Engineer: The target is a bacterial STAS domain-containing protein: MEQQFTLTSEVRNDCLIITTTGYVNNVGGEKIAQEFSRHFEGGTKKVIVNLAQSKVVNSIGMSFLIDIVDQLNDVGGKMVFTDLDSAVDKMLSIMGLFQFAGKAKNVDDALASLASEK

The starting design is a 94-residue minibinder: SSEEVDELVEEFQDIIDQLIDRIRRAGSSRSIRFFKALRSQGPNFPRDQADDVREYVEALRRIADDLPDDFNVRSLLRKVFSAFEAFSERITSR

Here is the predicted structure of the unmutated complex.
Amino acid sequence: MEQQFTLTSEVRNDCLIITTTGYVNNVGGEKIAQEFSRHFEGGTKKVIVNLAQSKVVNSIGMSFLIDIVDQLNDVGGKMVFTDLDSAVDKMLSIMGLFQFAGKAKNVDDALASLASEK
Amino acid sequence: SSEEVDELVEEFQDIIDQLIDRIRRAGSSRSIRFFKALRSQGPNFPRDQADDVREYVEALRRIADDLPDDFNVRSLLRKVFSAFEAFSERITSR
């Protein structure tokens, strides 16, 4: 595997949508955190992370995601994960992360969920 | 045994409480919600896998004992999550 981690982002309905490709490890996690921070400093409080193309998240990458969830919760915001691989879904469930973050099938469902929390 | 896991859950929760105290004493509130969530999962530890639970608790004890005074919260999270990942893998692959 020679493909590197990449991400794209867009803002829809006041939600930052980060879509990743590749392994969410130390490099991937840091890139997600940097993109989040740019928007968080501008007041973004609703974040969607689409993991459809990221089937593996290691402990280092996860530590970055958890930190983002915590920062959002501190300001009354929320993160929603979408398109989770079953292994990632199970790991996040067992550690209790969904007490503080959302889960949705896809981005459209996540956007609908976040809109209803007005 | 079930009794052994009950004792390990108490030790687990004590270790997590110590880590929360360290974060607060460092003047931070970062990641306390995660540690509280992790703490709340202790009663759900599998009673038929005491060796796996013990290994996890011992790894967390080492993390807490080795934590420097000037620790970085993200580095702490990385270590704790790595221990959890190893534990989760053992209890789901058996």

Where do they meet?

Analyst: On a mostly helical target surface, where Met62, Ile66, Met91, Ile94, Met95 and Phe100 form a nonpolar patch beside the acidic Asp67, Asp70 and Asp74. The binder presents its second and fourth helices and nearby loops. All structures and binding effects here come from a structure prediction model, not from experiments.

Engineer: The first step is Phe81Arg. This phenylalanine, in the binder's fourth helix, lies against the target's Ser59, Met62, Ile66, Met91 and Met95. What happens?

Analyst: The mutation is predicted to destabilize the complex, and no reliable bound arrangement emerges. Burying a charge among those nonpolar side chains is probably costly. The start remains the incumbent, the best design so far.

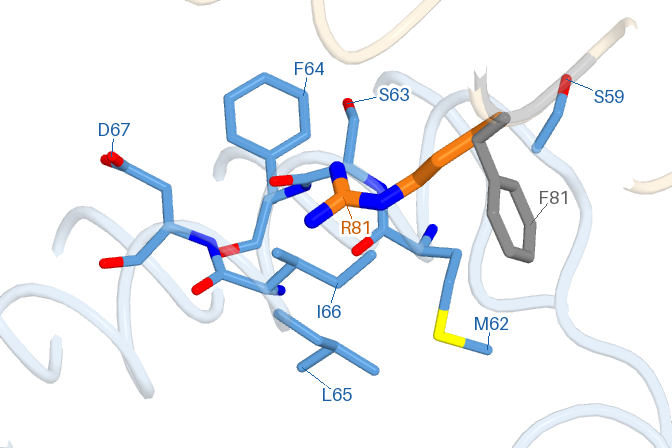
Phe81Arg overlaid on the earlier pose near target Met62 and Ile66, with the old side chain gray, the new one orange and target residues blue. Throughout, dashed lines are the polar contacts of just the one model drawn; a bond that most other predictions lack is treated as absent in the text.

Engineer: What about Ala37Ile with Leu38Gly, in the second helix? Ala37 meets the target's Phe100, and Leu38 grazes its Met95.

Analyst: That variant is predicted to bind more weakly, and its placement is uncertain. Isoleucine may crowd a tight spot, or glycine may loosen the helix, but their effects cannot be separated.

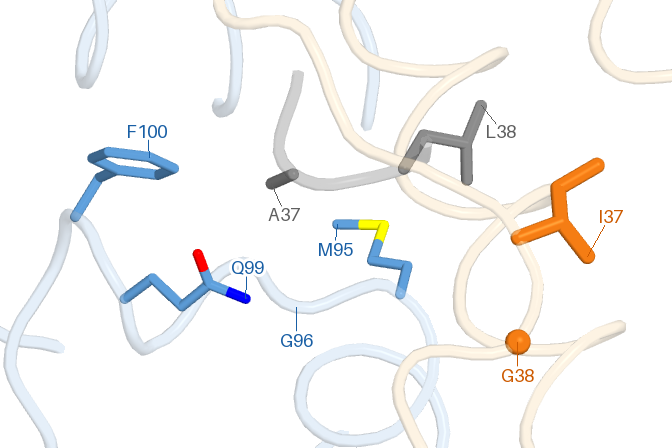
Ala37Ile and Leu38Gly overlaid on the earlier pose, beside target Met95 and Phe100.

Engineer: Next come Arg30His and Phe81His. The binder's loop residue Arg30 forms a salt bridge with target Asp67, while Phe81 covers the nonpolar patch.

Analyst: Together they are predicted to impair binding, leaving no trustworthy contacts to read. Histidine is mostly neutral yet polar, so it could be a poor substitute for either the charge or the oily ring.

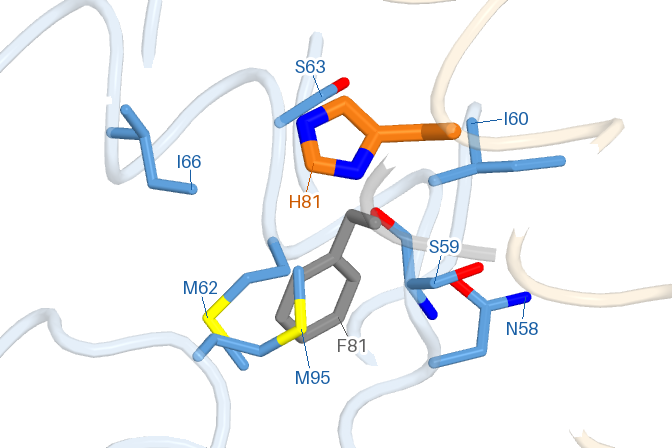
Phe81His among target Ser59, Met62, Ile66 and Met95.

Engineer: And Phe34Ala? That second-helix ring rests on the target's Ile66 and Met95.

Analyst: Weaker binding is predicted, with no dependable position for the binder. Alanine is probably too short to cover those nonpolar residues from here.

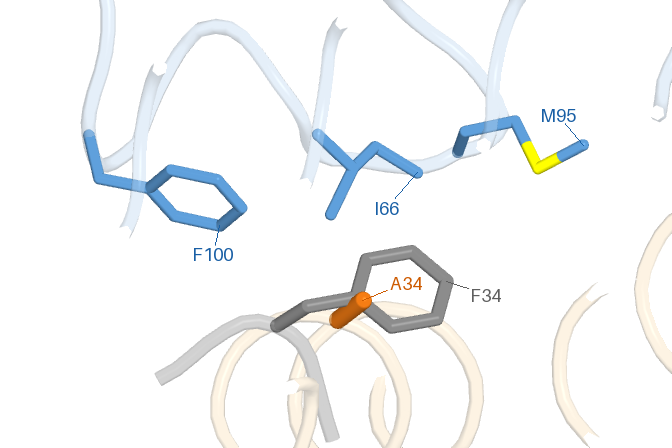
Phe34Ala beside target Ile66, Met95 and Phe100.

Engineer: In the fourth helix, Glu85 touches target Ser59 and hydrogen-bonds to its backbone. How does Glu85Asn fare?

Analyst: Predicted binding is about the same, so the incumbent stays. Asparagine loses the Ser59 contacts and only brushes target Met91, which suggests that the hydrogen bond is dispensable.

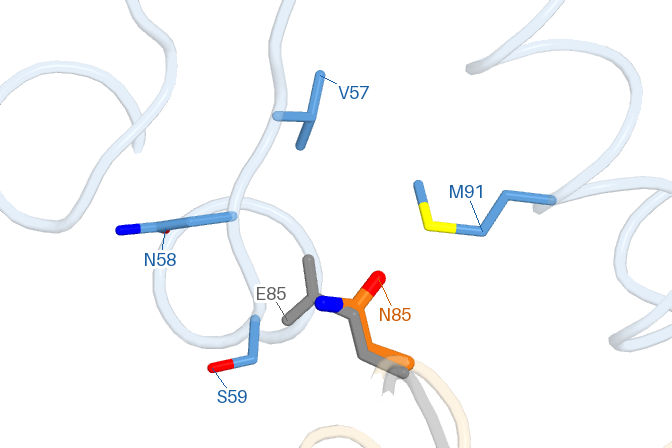
Glu85Asn near target Asn58, Ser59 and Met91.

Engineer: And Glu85Asp, which shortens that same Ser59 partner while retaining its charge?

Analyst: It is predicted to destabilize the complex, and the bound geometry is unresolved. Length alone seems an unlikely cause, since asparagine is tolerated. A charge held closer to the helix may sit badly, but no contacts confirm that.

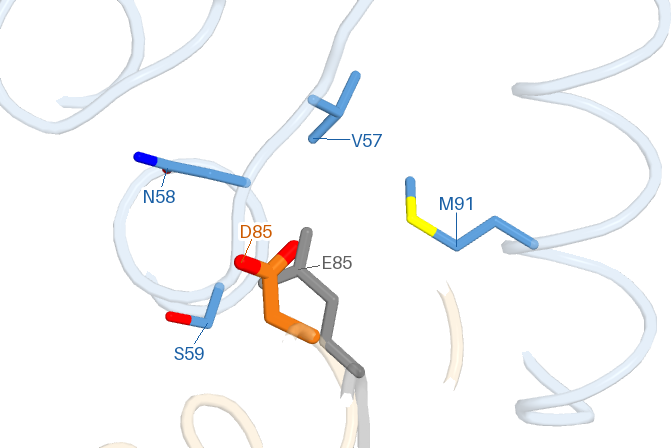
Glu85Asp near target Asn58, Ser59 and Met91.

Engineer: Next door, the binder's Phe84 presses against target Met91, Ile94 and Met95. What does Phe84Glu do?

Analyst: The design is predicted to bind more weakly and cannot be placed with confidence. A carboxylate would probably shed water there without finding a polar partner.

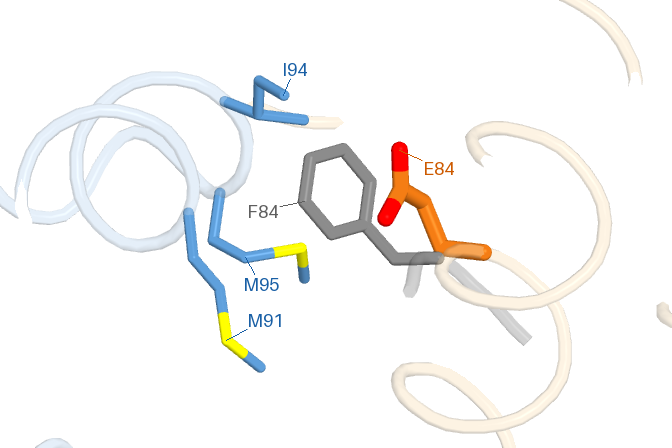
Phe84Glu facing target Met91, Ile94 and Met95.

Engineer: What about Phe84Ala, replacing the same ring on that nonpolar surface with a methyl group?

Analyst: It is predicted to stabilize the complex and becomes the incumbent. Alanine touches only target Met95. Elsewhere, binder Leu38 settles against Met95 and binder Ile91 against target Lys90, while the backbone of binder Ser31 loses its hydrogen bond to target Asp70. A small nonpolar residue may let the helices seat better.

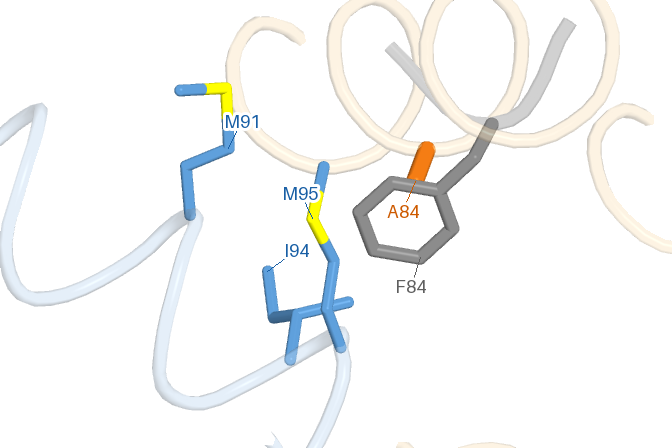
Phe84Ala facing target Met91, Ile94 and Met95.

Engineer: With Ala84 carried forward, the next step pairs Ala37Thr and Ser40Thr in the second helix. Ala37 now touches target Gly96 and Phe100, and Ser40 hydrogen-bonds to target Gln99.

Analyst: The pair is predicted to impair binding. Both threonines keep those contacts, and Thr37 also reaches Gln99, but binder Ile91 leaves target Lys90. Branching near the backbone may strain the helix or shift the binder, though the local contacts explain little.

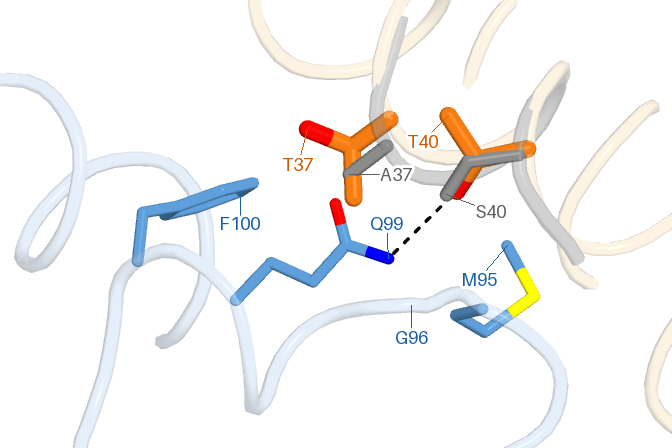
Ala37Thr and Ser40Thr beside target Gly96, Gln99 and Phe100.

Engineer: How about Ala84Phe with Phe87Leu? In the fourth helix, Ala84 meets target Met95 and Phe87 meets target Ile94.

Analyst: This combination is predicted to bind more weakly. The restored Phe84 touches Ile94 and Met95, but Leu87 has no consistent partner. Either the renewed bulk or the lost contact could be responsible.

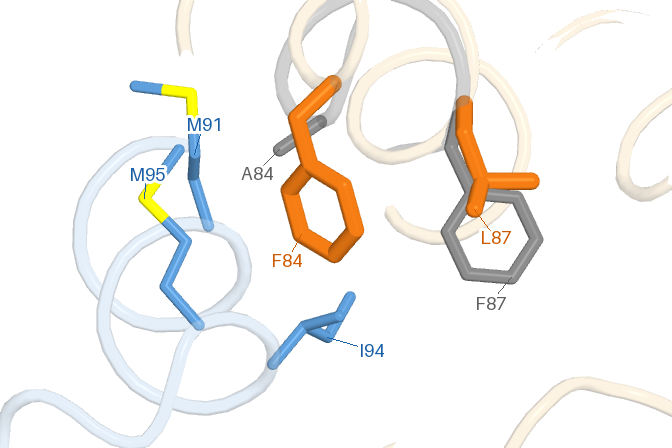
Ala84Phe and Phe87Leu near target Met91, Ile94 and Met95.

Engineer: And Phe87Ile alone, changing only the ring that lies on target Ile94?

Analyst: The prediction is a less stable complex. Ile87 makes no lasting target contact. Binder Gln41 gains hydrogen bonds to the backbone of target Ser93 and Ile94, but binder Ala37, Ser40 and Phe81 lose their respective contacts with target Gly96, Gln99 and Ser63. Position 87 seems to need the ring's reach, which also fits the leucine variant.

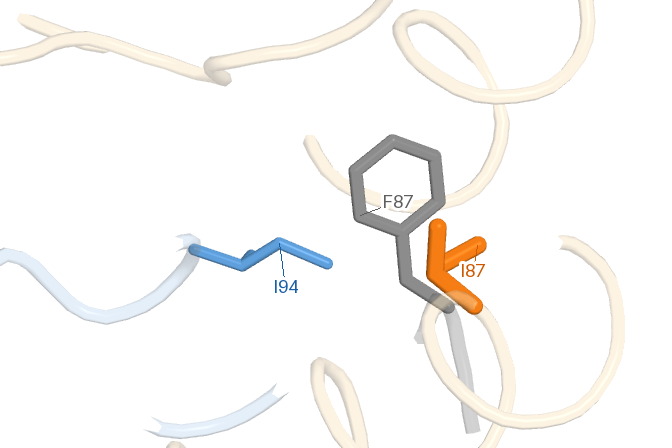
Phe87Ile beside target Ile94.

Engineer: Next are Arg74Lys and Glu85Pro, both in the fourth helix. In the incumbent, Arg74 forms a salt bridge with target Asp67, and Glu85 touches target Met91.

Analyst: They are predicted to impair binding severely, and no credible bound arrangement appears. Proline lacks the backbone hydrogen a helix needs, making it a plausible cause, but the shorter lysine may contribute too.

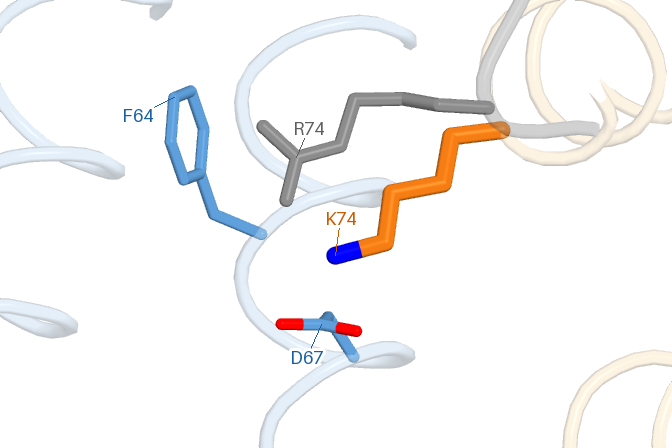
Arg74Lys overlaid on the earlier pose, near target Phe64 and Asp67.

Engineer: What about Ser31Phe with Arg74Trp? The binder's loop residue Ser31 only skims target Asp70, and Arg74 has that bridge to Asp67.

Analyst: This design is predicted to bind more tightly, and both mutations join the incumbent. Phe31 lies against target Asp67 and Asp70, and Trp74 against target Ser63 and Asp67. Binder Leu77 and Arg78 also reach Ser63, the latter with a hydrogen bond, while binder Phe34 leaves target Phe100. Broader coverage by the rings may outweigh the lost bridge, though neither mutation can take the credit alone.

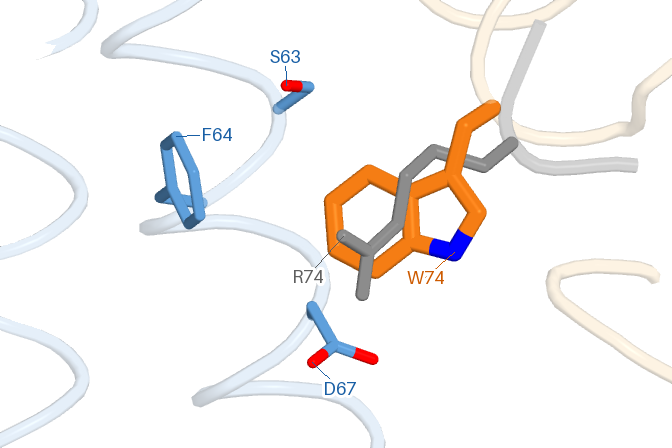
Arg74Trp beside target Ser63, Phe64 and Asp67.

Engineer: From there, take Arg33Leu and Trp74His. Second-helix Arg33 forms salt bridges with target Asp70 and Asp74, hydrogen-bonds to the Asp70 backbone, and touches target Asn73 and Phe100. Trp74 covers Ser63 and Asp67.

Analyst: The pair is predicted to destabilize the complex greatly. Leu33 keeps only Phe100, His74 hardly reaches Asp67, and binder Phe31 loses Asp67. Binder Arg30 gains a salt bridge to Asp70, and Glu85 a hydrogen bond to the target's Ser59 backbone. Those gains apparently cannot replace the arginine's network and the tryptophan's surface together.

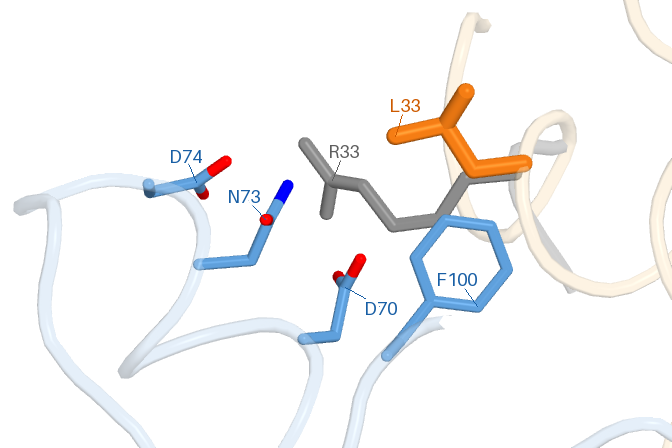
Arg33Leu near target Asp70, Asn73, Asp74 and Phe100.

Engineer: And Phe34Tyr with Glu85Arg? Phe34 sits on target Ile66 and Met95, and Glu85 on target Met91.

Analyst: Binding is predicted to be weaker. Tyr34 keeps both partners and adds target Phe100 and a hydrogen bond to the Met95 backbone. Arg85 still touches Met91, and binder Ala37 shifts from target Gly96 to Gln99. These contacts don't explain the decline, though burying a hydroxyl or reversing a charge might carry a cost.

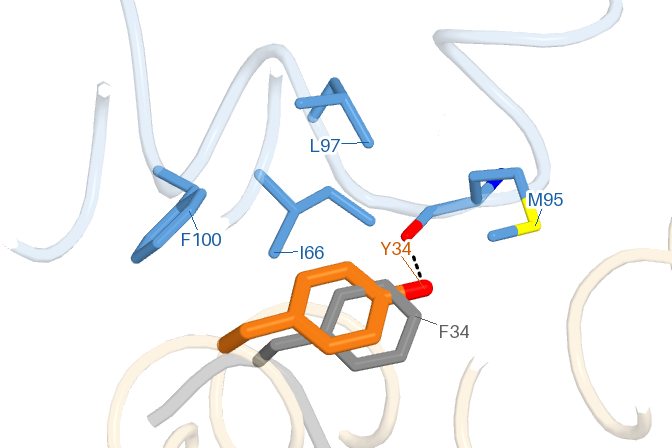
Phe34Tyr among target Ile66, Met95, Leu97 and Phe100.

Engineer: What does Phe81Val do? The ring currently contacts the target's Ser59, Met62, Ser63, Ile66 and Met95.

Analyst: It is predicted to improve binding greatly and becomes the incumbent. Valine keeps Ser59, Met62 and Met95. Binder Glu85 now touches target Asn58 and Ser59 and hydrogen-bonds to the Ser59 backbone, while binder Arg78 lets go of Ser63. A compact side chain probably lets the helix settle while, unlike arginine or histidine, keeping the contact nonpolar.

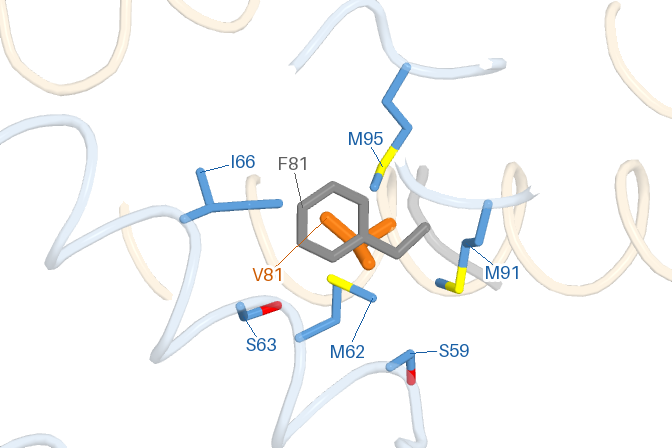
Phe81Val facing target Ser59, Met62, Ile66 and Met95.

Engineer: Which design ranks highest overall?

Analyst: The one carrying Ser31Phe, Arg74Trp, Phe81Val and Phe84Ala. It is predicted to bind far more tightly than the start, with a confidently modelled interface: SSEEVDELVEEFQDIIDQLIDRIRRAGSSRFIRFFKALRSQGPNFPRDQADDVREYVEALRRIADDLPDDFNVWSLLRKVVSAAEAFSERITSR

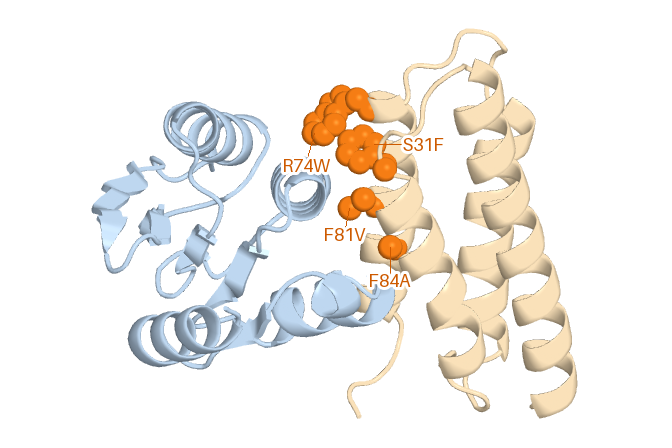
The final complex, with the target pale blue, the binder pale orange and the side chains that differ from the start as orange spheres.

Engineer: So what does this target want from a binder?

Analyst: The predictions favor nonpolar side chains of suitable size over the patch around target Met95. That means compact valine at binder position 81 and alanine at 84, but phenylalanine at 34 and 87, where reach seems to matter. Along the acidic edge, they favor binder Arg33 against target Asp70 and Asp74, with aromatic rings at 31 and 74, although that evidence comes from paired mutations. The top design also keeps Arg30 against target Asp67, and small Ala37 and Ser40 near target Gly96 and Gln99. Position 85 suits glutamate, and tolerates asparagine in the starting design.

They argue against arginine at 81, glutamate at 84 and aspartate at 85 and, less directly, against glycine or proline in the contacting helices. A side chain that touches more of the target does not necessarily give tighter predicted binding, so judge each by how the whole interface settles around it.